The surface this nanobody covers is a patchwork of loops, strands and helices on a bacterial flavin reductase like domain-containing protein.

Target sequence: MKSFLPSMFYYGFPVVLLTTTDKDGNADVTPISCTFTLGTNAVIALVKLNKAYHNVMEVPEVVFNLPSAEMWEKVEAIAPYTAQNPVPPQKQGKYTYTDDKFAIAGFTKLPSDKVRAPRIAECPIQAEAKVKQVNDRDNFALIELEFVQVHAQDHLVIEENKINPLEWHPLIYNFKHYYSLGEHKGLNFTIK

Starting nanobody: QVQLQESGGGLVQPGGSLRLSCIASGRTSDIYSMGWFRQVPGKERTFVSGIMWGGGSTYYVNSVKGRFTISRDRAKNTVYLQMNSLKPEDTAVYYCAAGLDFQSALYWGQGTQVTVSS

The two are predicted to dock like this:
């Protein structure tokens, strides 16, 4: 056993494609894994140099779009590490960068029911959320959210309001590596 | 690992102009954004302006909109802050910052002093 302090500690977190919008309706999509949930509440961390942070400060509404494991190449195409390509021929300036990310990944924007940020049709699970609180730090903010509407593909829903864990195959971010879930191990004691 | 080196700070009269520069070295291919923060003694560091490296979108704190302009030269791994119509309230240490991915804290320069004084 070795003791150390790592520079990064993403030990197997689901990927979230976070969609946000500015006041003018220019949408952004940003992959994040710095999230957790409890009940209908969530917390995310957004770096203040990130477009998503600035969008949230103008329009305090987001969508959590949950990609399936098979979508990892689309997610990597828009990650900051790989998003260095020249901008496609632009129409007016207000479409320059948000259309680029959605177009690069082949993502289809859908309107949301409760928030102004769009949903990503290709993501099997999409959760609309509103900001409850922003906790500022020097270079990032911790942002508390409440889910106000969840959408899921029909084949993923059981008992009208539950996600089928045998059919849901999330994309996992594990120390900069993309994984699917491994083999099923068993059930929580609360399931009979 | 990225190293950032600022330059261009100094003493200027109210209404004057300065241009700050920040050169990134090391693993610069991972940079997704760069920007500027400033700190007044006894206060926390605050955001001034940022620019997305790929798409070039720019962001400003309200107090500097219309006066400050951020720009980048990706070939030189350099971000600039053109500061016009400087006010005494702009006096601070200005820090360059770089974001390399969505999971890491920002990388920081050592800071450059800007003093606006009559």
């Amino acid at each position: 056993m070795k003791s150390f302090l790592p520079s990064m500690f993403y030990y197997g977190f689901p990927v979230v494609l976070l969609t946000t919008t500015d006041k003018d309706g220019n949408a952004d999509v940003t992959p994040i894994s710095c999230t957790f949930t409890l009940g209908t509440n969530a917390v995310i961390a957004l770096v203040k140099l990130n477009k998503a942070y600035h969008n949230v400060m103008e329009v305090p509404e987001v969508v959590f779009n949950l990609p399936s494991a098979e979508m990892w190449e689309k997610v990597e195409a828009i990650a900051p590490y790989t998003a260095q390509n020249p901008v496609p021929p632009q129409k007016q300036g207000k479409y320059t960068y948000t259309d680029d990310k959605f177009a690069i990944a082949g993502f289809t924007k859908l309107p949301s029911d409760k928030v102004r940020a769009p949903r990503i049709a290709e993501c099997p699970i999409q959760a609309e959320a509103k900001v409850k609180q922003v906790n500022d730090r020097d270079n990032f903010a911790l942002i508390e959210l409440e889910f106000v509407q969840v959408h899921a593909q029909d084949h993923l829903v059981i008992e009208e309001n539950k996600i089928n864990p045998l059919e849901w195959h999330p994309l996992i971010y594990n120390f900069k590596h993309y994984y699917s879930l491994g083999e099923h191990k068993g059930l929580n004691f609360t399931i009979k | 690992q990225v190293q950032l080196q600022e330059s261009g700070g100094g003493l200027v009269q109210p209404g004057g102009s300065l241009r700050l520069s920040c050169i990134a070295s090391g693993r610069t291919s991972d940079i997704y954004s760069m920007g500027w923060f400033r700190q007044v003694p006894g206060k926390e560091r605050t955001f001034v302006s940022g620019i997305m490296w790929g798409g070039g979108s720019t962001y400003y704190v309200n107090s500097v909109k219309g006066r400050f302009t951020i720009s980048r030269d990706r070939a030189k791994n350099t971000v600039y802050l053109q500061m016009n119509s400087l006010k005494p309230e702009d006096t601070a240490v200005y820090y360059c910052a770089a974001g390399l991915d969505f999971q890491s804290a920002l990388y920081w320069g050592q800071g450059t002093q800007v003093t606006v004084s009559s």

All structures and outcomes here are computed predictions of the interface, not measurements. Numbering is sequential along each chain and follows no antibody scheme. Each trial alters the incumbent, the best design so far.

At the start, the binder's Ser33, Phe37, Phe47 and Leu106 gather around target Leu49. Its CDR2 lies against target Lys51 and His54, while CDR3 reaches across to target Tyr10 and Tyr173.

Does Gln103→Arg, in CDR3, push the binder's predicted affinity up or down? Up, and this variant becomes the incumbent. Glutamine rests against target Tyr10 and Tyr173. Arginine keeps both contacts, adds Ile32, and forms a hydrogen bond to Tyr178 and a backbone one to Tyr10. Its longer reach and hydrogen-bonding tip probably suit this aromatic patch. The pose also shifts, parting binder Glu44 from the like-charged target Asp138 and breaking binder Asp101's salt bridge to target Lys176, so the gain may not be wholly local.

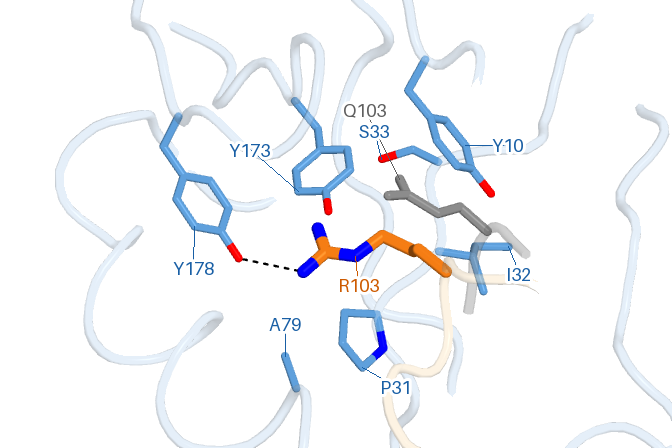
Gln103→Arg, with the old side chain gray, the new one orange, and target residues including Tyr10, Tyr173 and Tyr178 blue. The close-ups each come from a single predicted structure, whose polar contacts are dashed; the text follows the consensus of the predictions, so the two can differ.

How would you characterise the impact of Arg103→Val on the bound state? The modelled complex is greatly destabilised, so arginine stays. Arginine engages target Tyr10, Ile32, Tyr173 and Tyr178, whereas the valine variant cannot be placed reliably. A short, branched side chain presumably can neither span this patch nor supply the hydrogen bond to Tyr178.

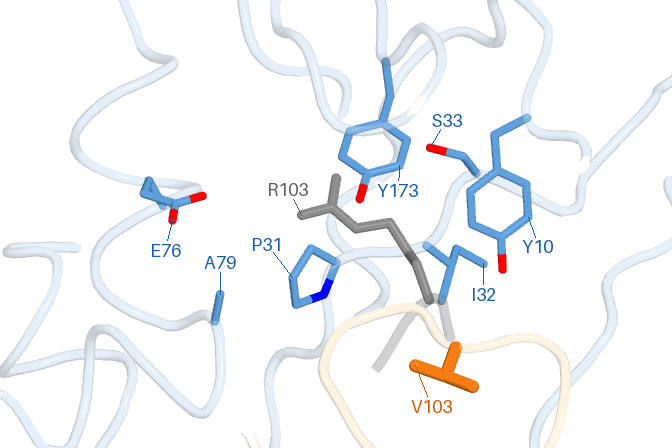
Arg103→Val, with target Tyr10, Ile32 and Tyr173.

Does Ser33→Tyr, in CDR1, damage binding to the target? It does; predicted binding suffers badly, and serine is kept. Serine touches target Leu49 and hydrogen-bonds to its backbone. With tyrosine, no trustworthy arrangement emerges, suggesting that a ring cannot fit so close to the target's main chain.

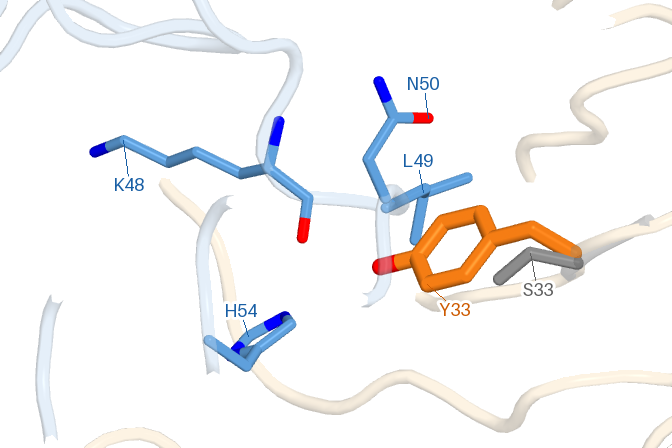
Ser33→Tyr, laid onto the earlier design's pose, with target Lys48, Leu49 and Asn50.

Which way would you expect Gly55→Phe, in CDR2, to move affinity? Down, in the prediction, and the incumbent stands. Glycine's backbone hydrogen bond to target Asp99 gives way to ring contacts with Thr98 and Asp99. Binder Arg74 gains target Gln84, but binder Tyr59 loses its hydrogen bond to target Lys51, and binder Arg103 loses target Ile32 and Tyr178. A hydrophobic ring seems a poor match for these polar neighbours.

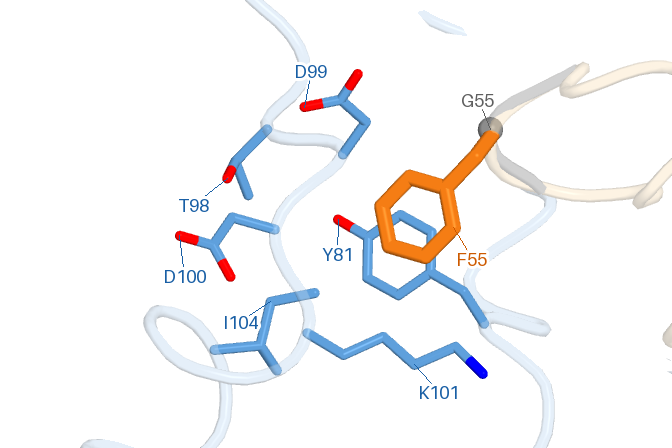
Gly55→Phe, the old binder laid onto the new pose, with target Thr98 and Asp99.

What does Tyr32→Lys, in CDR1, do to the bound state? It is predicted to destabilise it severely, and is dropped. Tyrosine hydrogen-bonds to target Asn50 and lies against both Asn50 and Thr82. The lysine variant's position is uncertain; a flexible, charged chain may be unable to replace the broad ring and its hydroxyl.

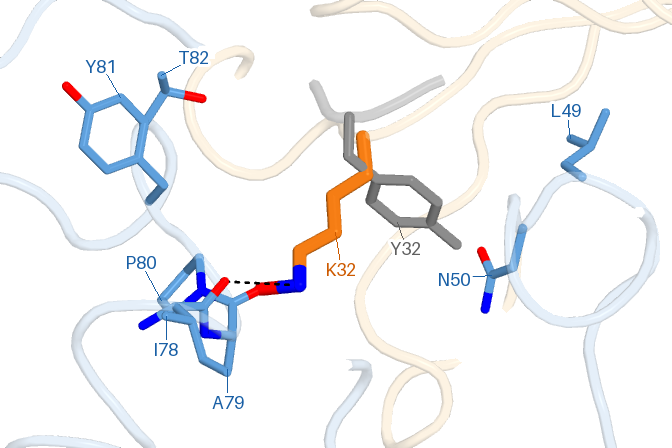
Tyr32→Lys, with target Asn50 and Thr82.

Is Tyr59→Trp, in CDR2, harmful to binding? It is; modelled binding weakens, so tyrosine remains. Tyrosine contacts target His54 and hydrogen-bonds to Lys51. Tryptophan touches both without that bond, and binder Arg103 loses its hold on target Ile32 and Tyr178. The larger ring may disturb how the whole binder sits.

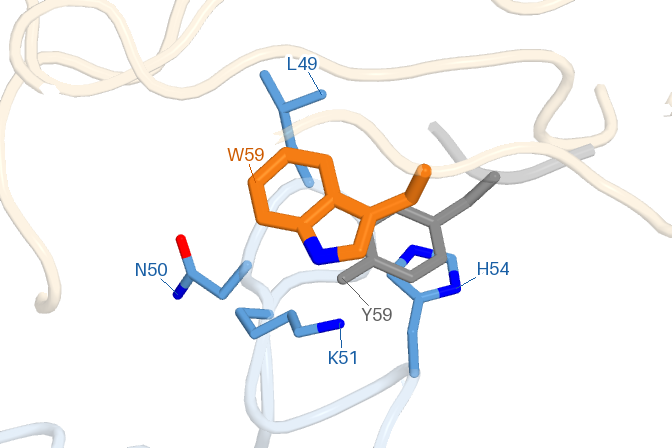
Tyr59→Trp, with target Lys51 and His54.

Would Ser104→Tyr, in CDR3, raise or lower affinity? Predicted affinity falls steeply, and the incumbent holds. Serine only grazes target Met8 and Val47, yet tyrosine leaves the binder without a dependable placement. Light contact apparently need not mean room for a large ring.

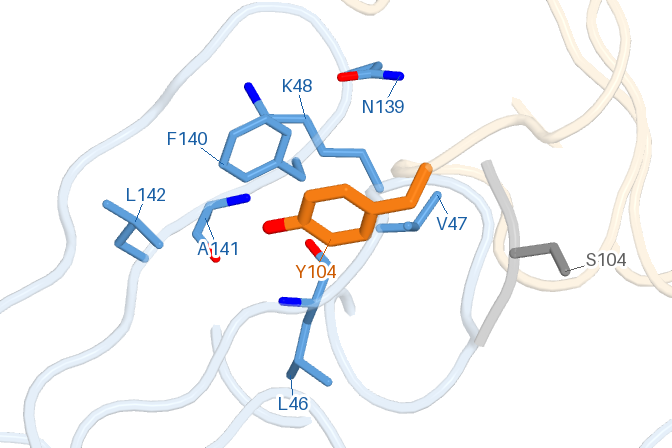
Ser104→Tyr, laid onto the earlier design's pose, with target Val47, Lys48 and Asn139.

How does the bound state respond to Ala98→Lys, at the base of CDR3? It is strongly destabilised in the model, so alanine stays. Alanine just brushes target Leu49, and with lysine no convincing complex is found. Either added length or a charge beside the hydrophobic leucine could be responsible.

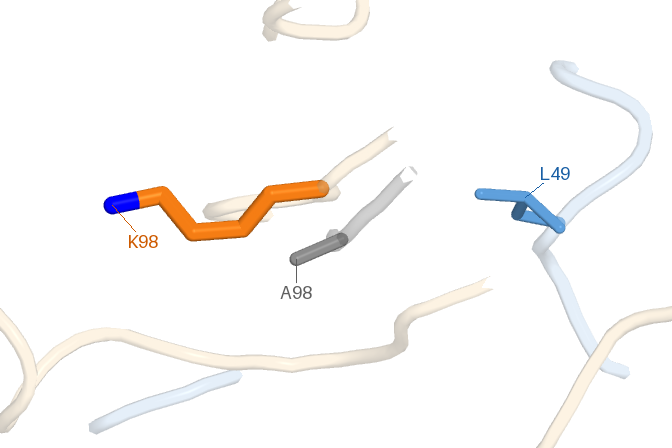
Ala98→Lys, with target Leu49.

Does Ala98→Phe, at the same position, impair binding? It does; computed binding is far poorer, and alanine again stays. The faint contact with target Leu49 gives way to an unreliable pose. Since a hydrophobic side chain fails as a charged one does, size is the likelier common cause.

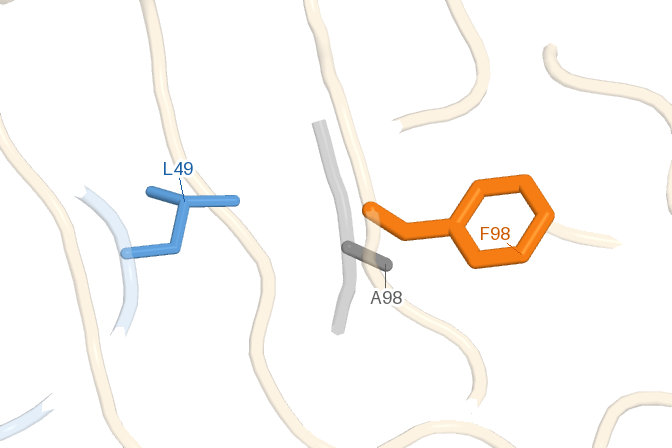
Ala98→Phe, with target Leu49.

In your view, does Leu106→Tyr, in CDR3, send affinity up or down? Far down, by prediction, and it is discarded. Leucine nestles against target Val47 and Leu49, a natural aliphatic match. The tyrosine variant has no well-defined docking, perhaps because its rigid, polar-tipped ring fits that space poorly.

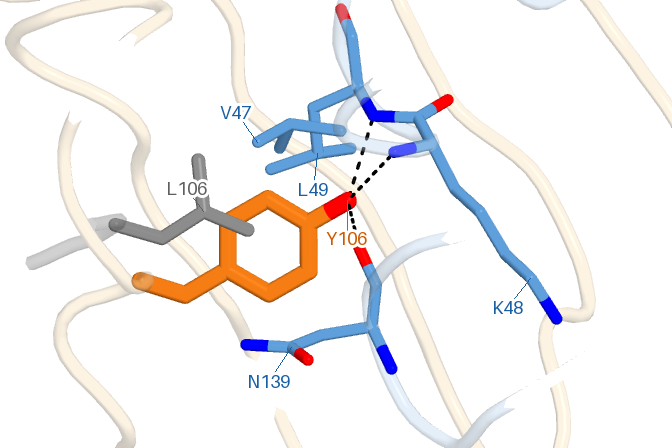
Leu106→Tyr, with target Val47, Leu49 and Asn139.

How would you describe the effect of Gly55→Glu, in CDR2, on the bound state? The modelled complex is greatly stabilised, and Glu55 joins Arg103 in the incumbent. In place of glycine's backbone hydrogen bond to target Asp99, glutamate forms a salt bridge with target Lys51, which gives up its hydrogen bond to binder Tyr59. Charge pairing, which phenylalanine cannot offer here, probably more than repays both losses.

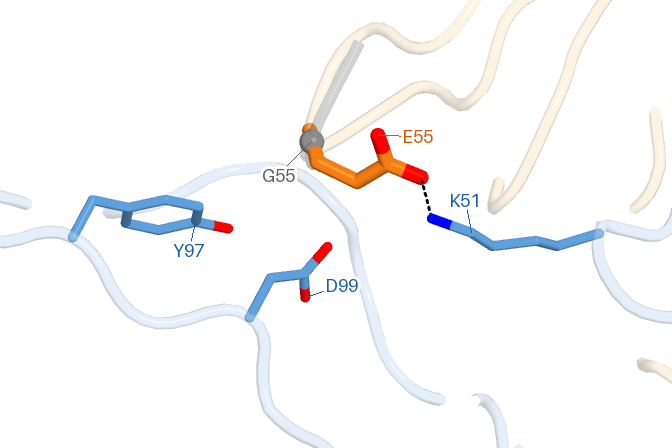
Gly55→Glu, with target Lys51, Tyr97 and Asp99.

Does Gly99→Trp, in CDR3, damage binding? It doesn't; predicted binding improves, and Trp99 is carried forward. Glycine scarcely reaches target Leu49, whereas tryptophan spreads over Val47, Leu49 and Asn50. Covering more of this largely hydrophobic patch is a plausible source of the gain. Elsewhere, binder Tyr32 gains a hydrogen bond and packing with target Lys101, binder Arg74 meets target Asn85, and binder Arg103 leaves target Ile32.

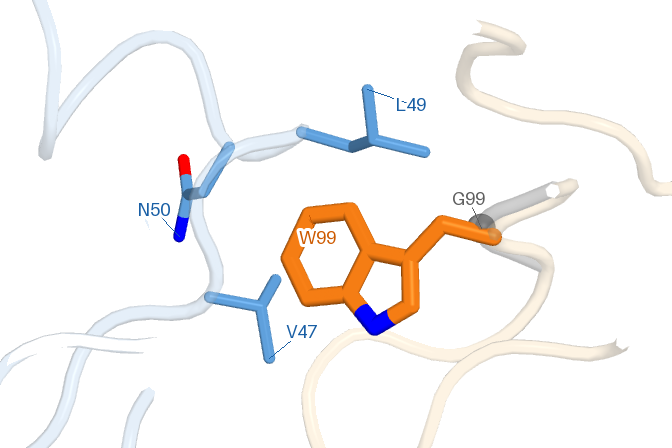
Gly99→Trp, with target Val47, Leu49 and Asn50.

In which direction does Tyr59→Thr, in CDR2, take affinity? Sharply down in the model, so tyrosine is retained. Both residues contact target His54, but with threonine the salt bridge between binder Glu55 and target Lys51 disappears. The tyrosine ring may help hold that pair in position, even without its own hydrogen bond to the lysine.

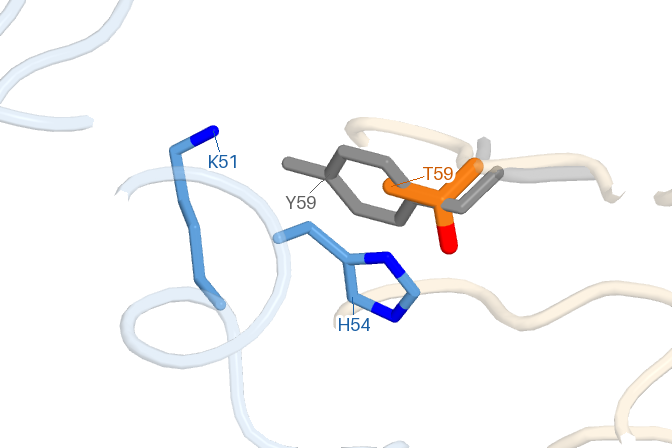
Tyr59→Thr, with target Lys51 and His54.

What is the impact of Leu106→Asp, in CDR3, on the bound state? The computed complex is much less stable, and leucine stays. Leucine now touches target Val47, Leu49 and Asn139; aspartate keeps only Asn139, adding a hydrogen bond to it. Binder Arg74 and Phe102 also lose target Asn85 and Thr30, respectively. The new bond seems poor compensation for putting a charge where hydrophobic packing was.

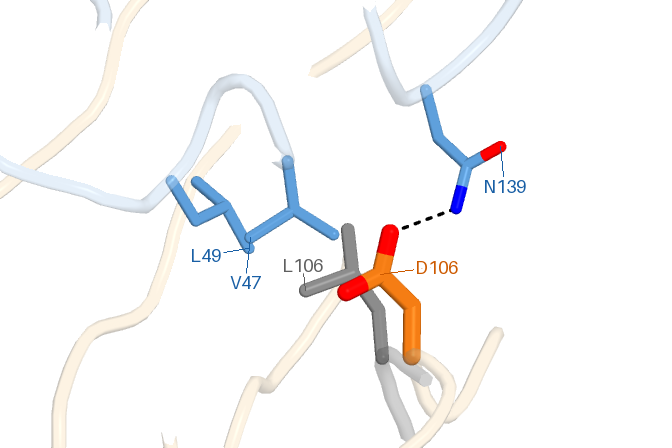
Leu106→Asp, with target Val47, Leu49 and Asn139.

Would you judge Ser104→Asn, in CDR3, damaging to binding? It isn't; predicted binding is about the same, and the incumbent keeps serine. Serine now skims only target Val47, while asparagine lightly meets Met8, Val47 and Lys176. Binder Tyr32 loses its packing against target Lys101. The position appears to tolerate a modest polar side chain without profiting from such glancing contacts.

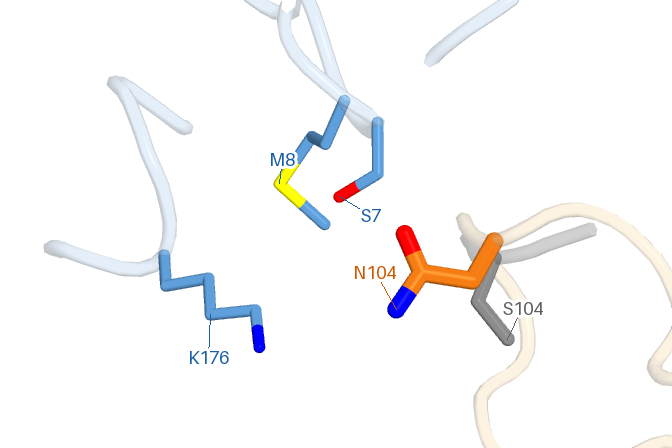
Ser104→Asn, with target Ser7, Met8 and Lys176.

Does affinity rise or fall with Gly50→Gln, in CDR2? It is predicted to fall a long way, so glycine remains. Glycine lies just within reach of target Leu49, and the glutamine variant cannot be positioned with any certainty. There may be no room for its side chain.

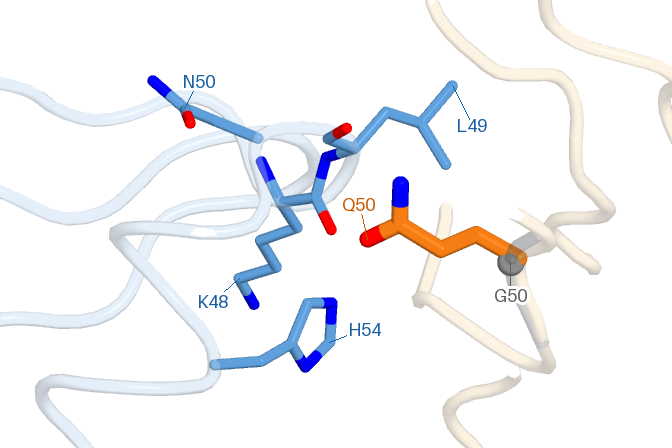
Gly50→Gln, laid onto the earlier design's pose, with target Leu49 and His54.

The best design overall carries Gly55→Glu/Gly99→Trp/Gln103→Arg. It is predicted to bind far better than the starting nanobody, with a confidently modelled interface.

Final sequence: QVQLQESGGGLVQPGGSLRLSCIASGRTSDIYSMGWFRQVPGKERTFVSGIMWGEGSTYYVNSVKGRFTISRDRAKNTVYLQMNSLKPEDTAVYYCAAWLDFRSALYWGQGTQVTVSS

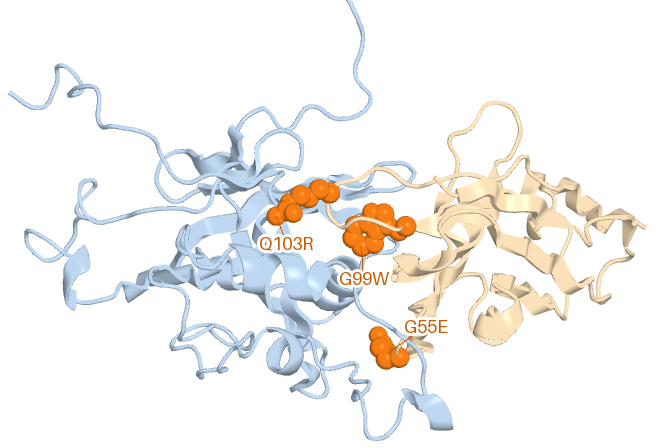
The whole final complex, target pale blue and binder pale orange, with the side chains of Gly55→Glu/Gly99→Trp/Gln103→Arg as orange spheres.

The predictions favor a binder that covers target Val47 and Leu49 with well-fitted hydrophobic side chains, here Trp99 and Leu106, while a small Ser33 hydrogen-bonds to the target backbone. They favor an acidic residue at binder position 55 to pair with target Lys51, supported by tyrosine at 59 in preference to tryptophan or threonine. At binder position 103 they favor a long hydrogen-bond donor among target Tyr10, Tyr173 and Tyr178, and at 32, tyrosine over lysine.

They argue against bulk at binder positions 33, 50, 98 and 104, valine at 103, phenylalanine at 55, and aspartate or tyrosine at 106. Faint contact alone is a poor guide to free space: binder positions 50, 98 and 99 each lightly touch target Leu49, yet among the substitutions tried, only the one at 99 is predicted to benefit from a larger side chain.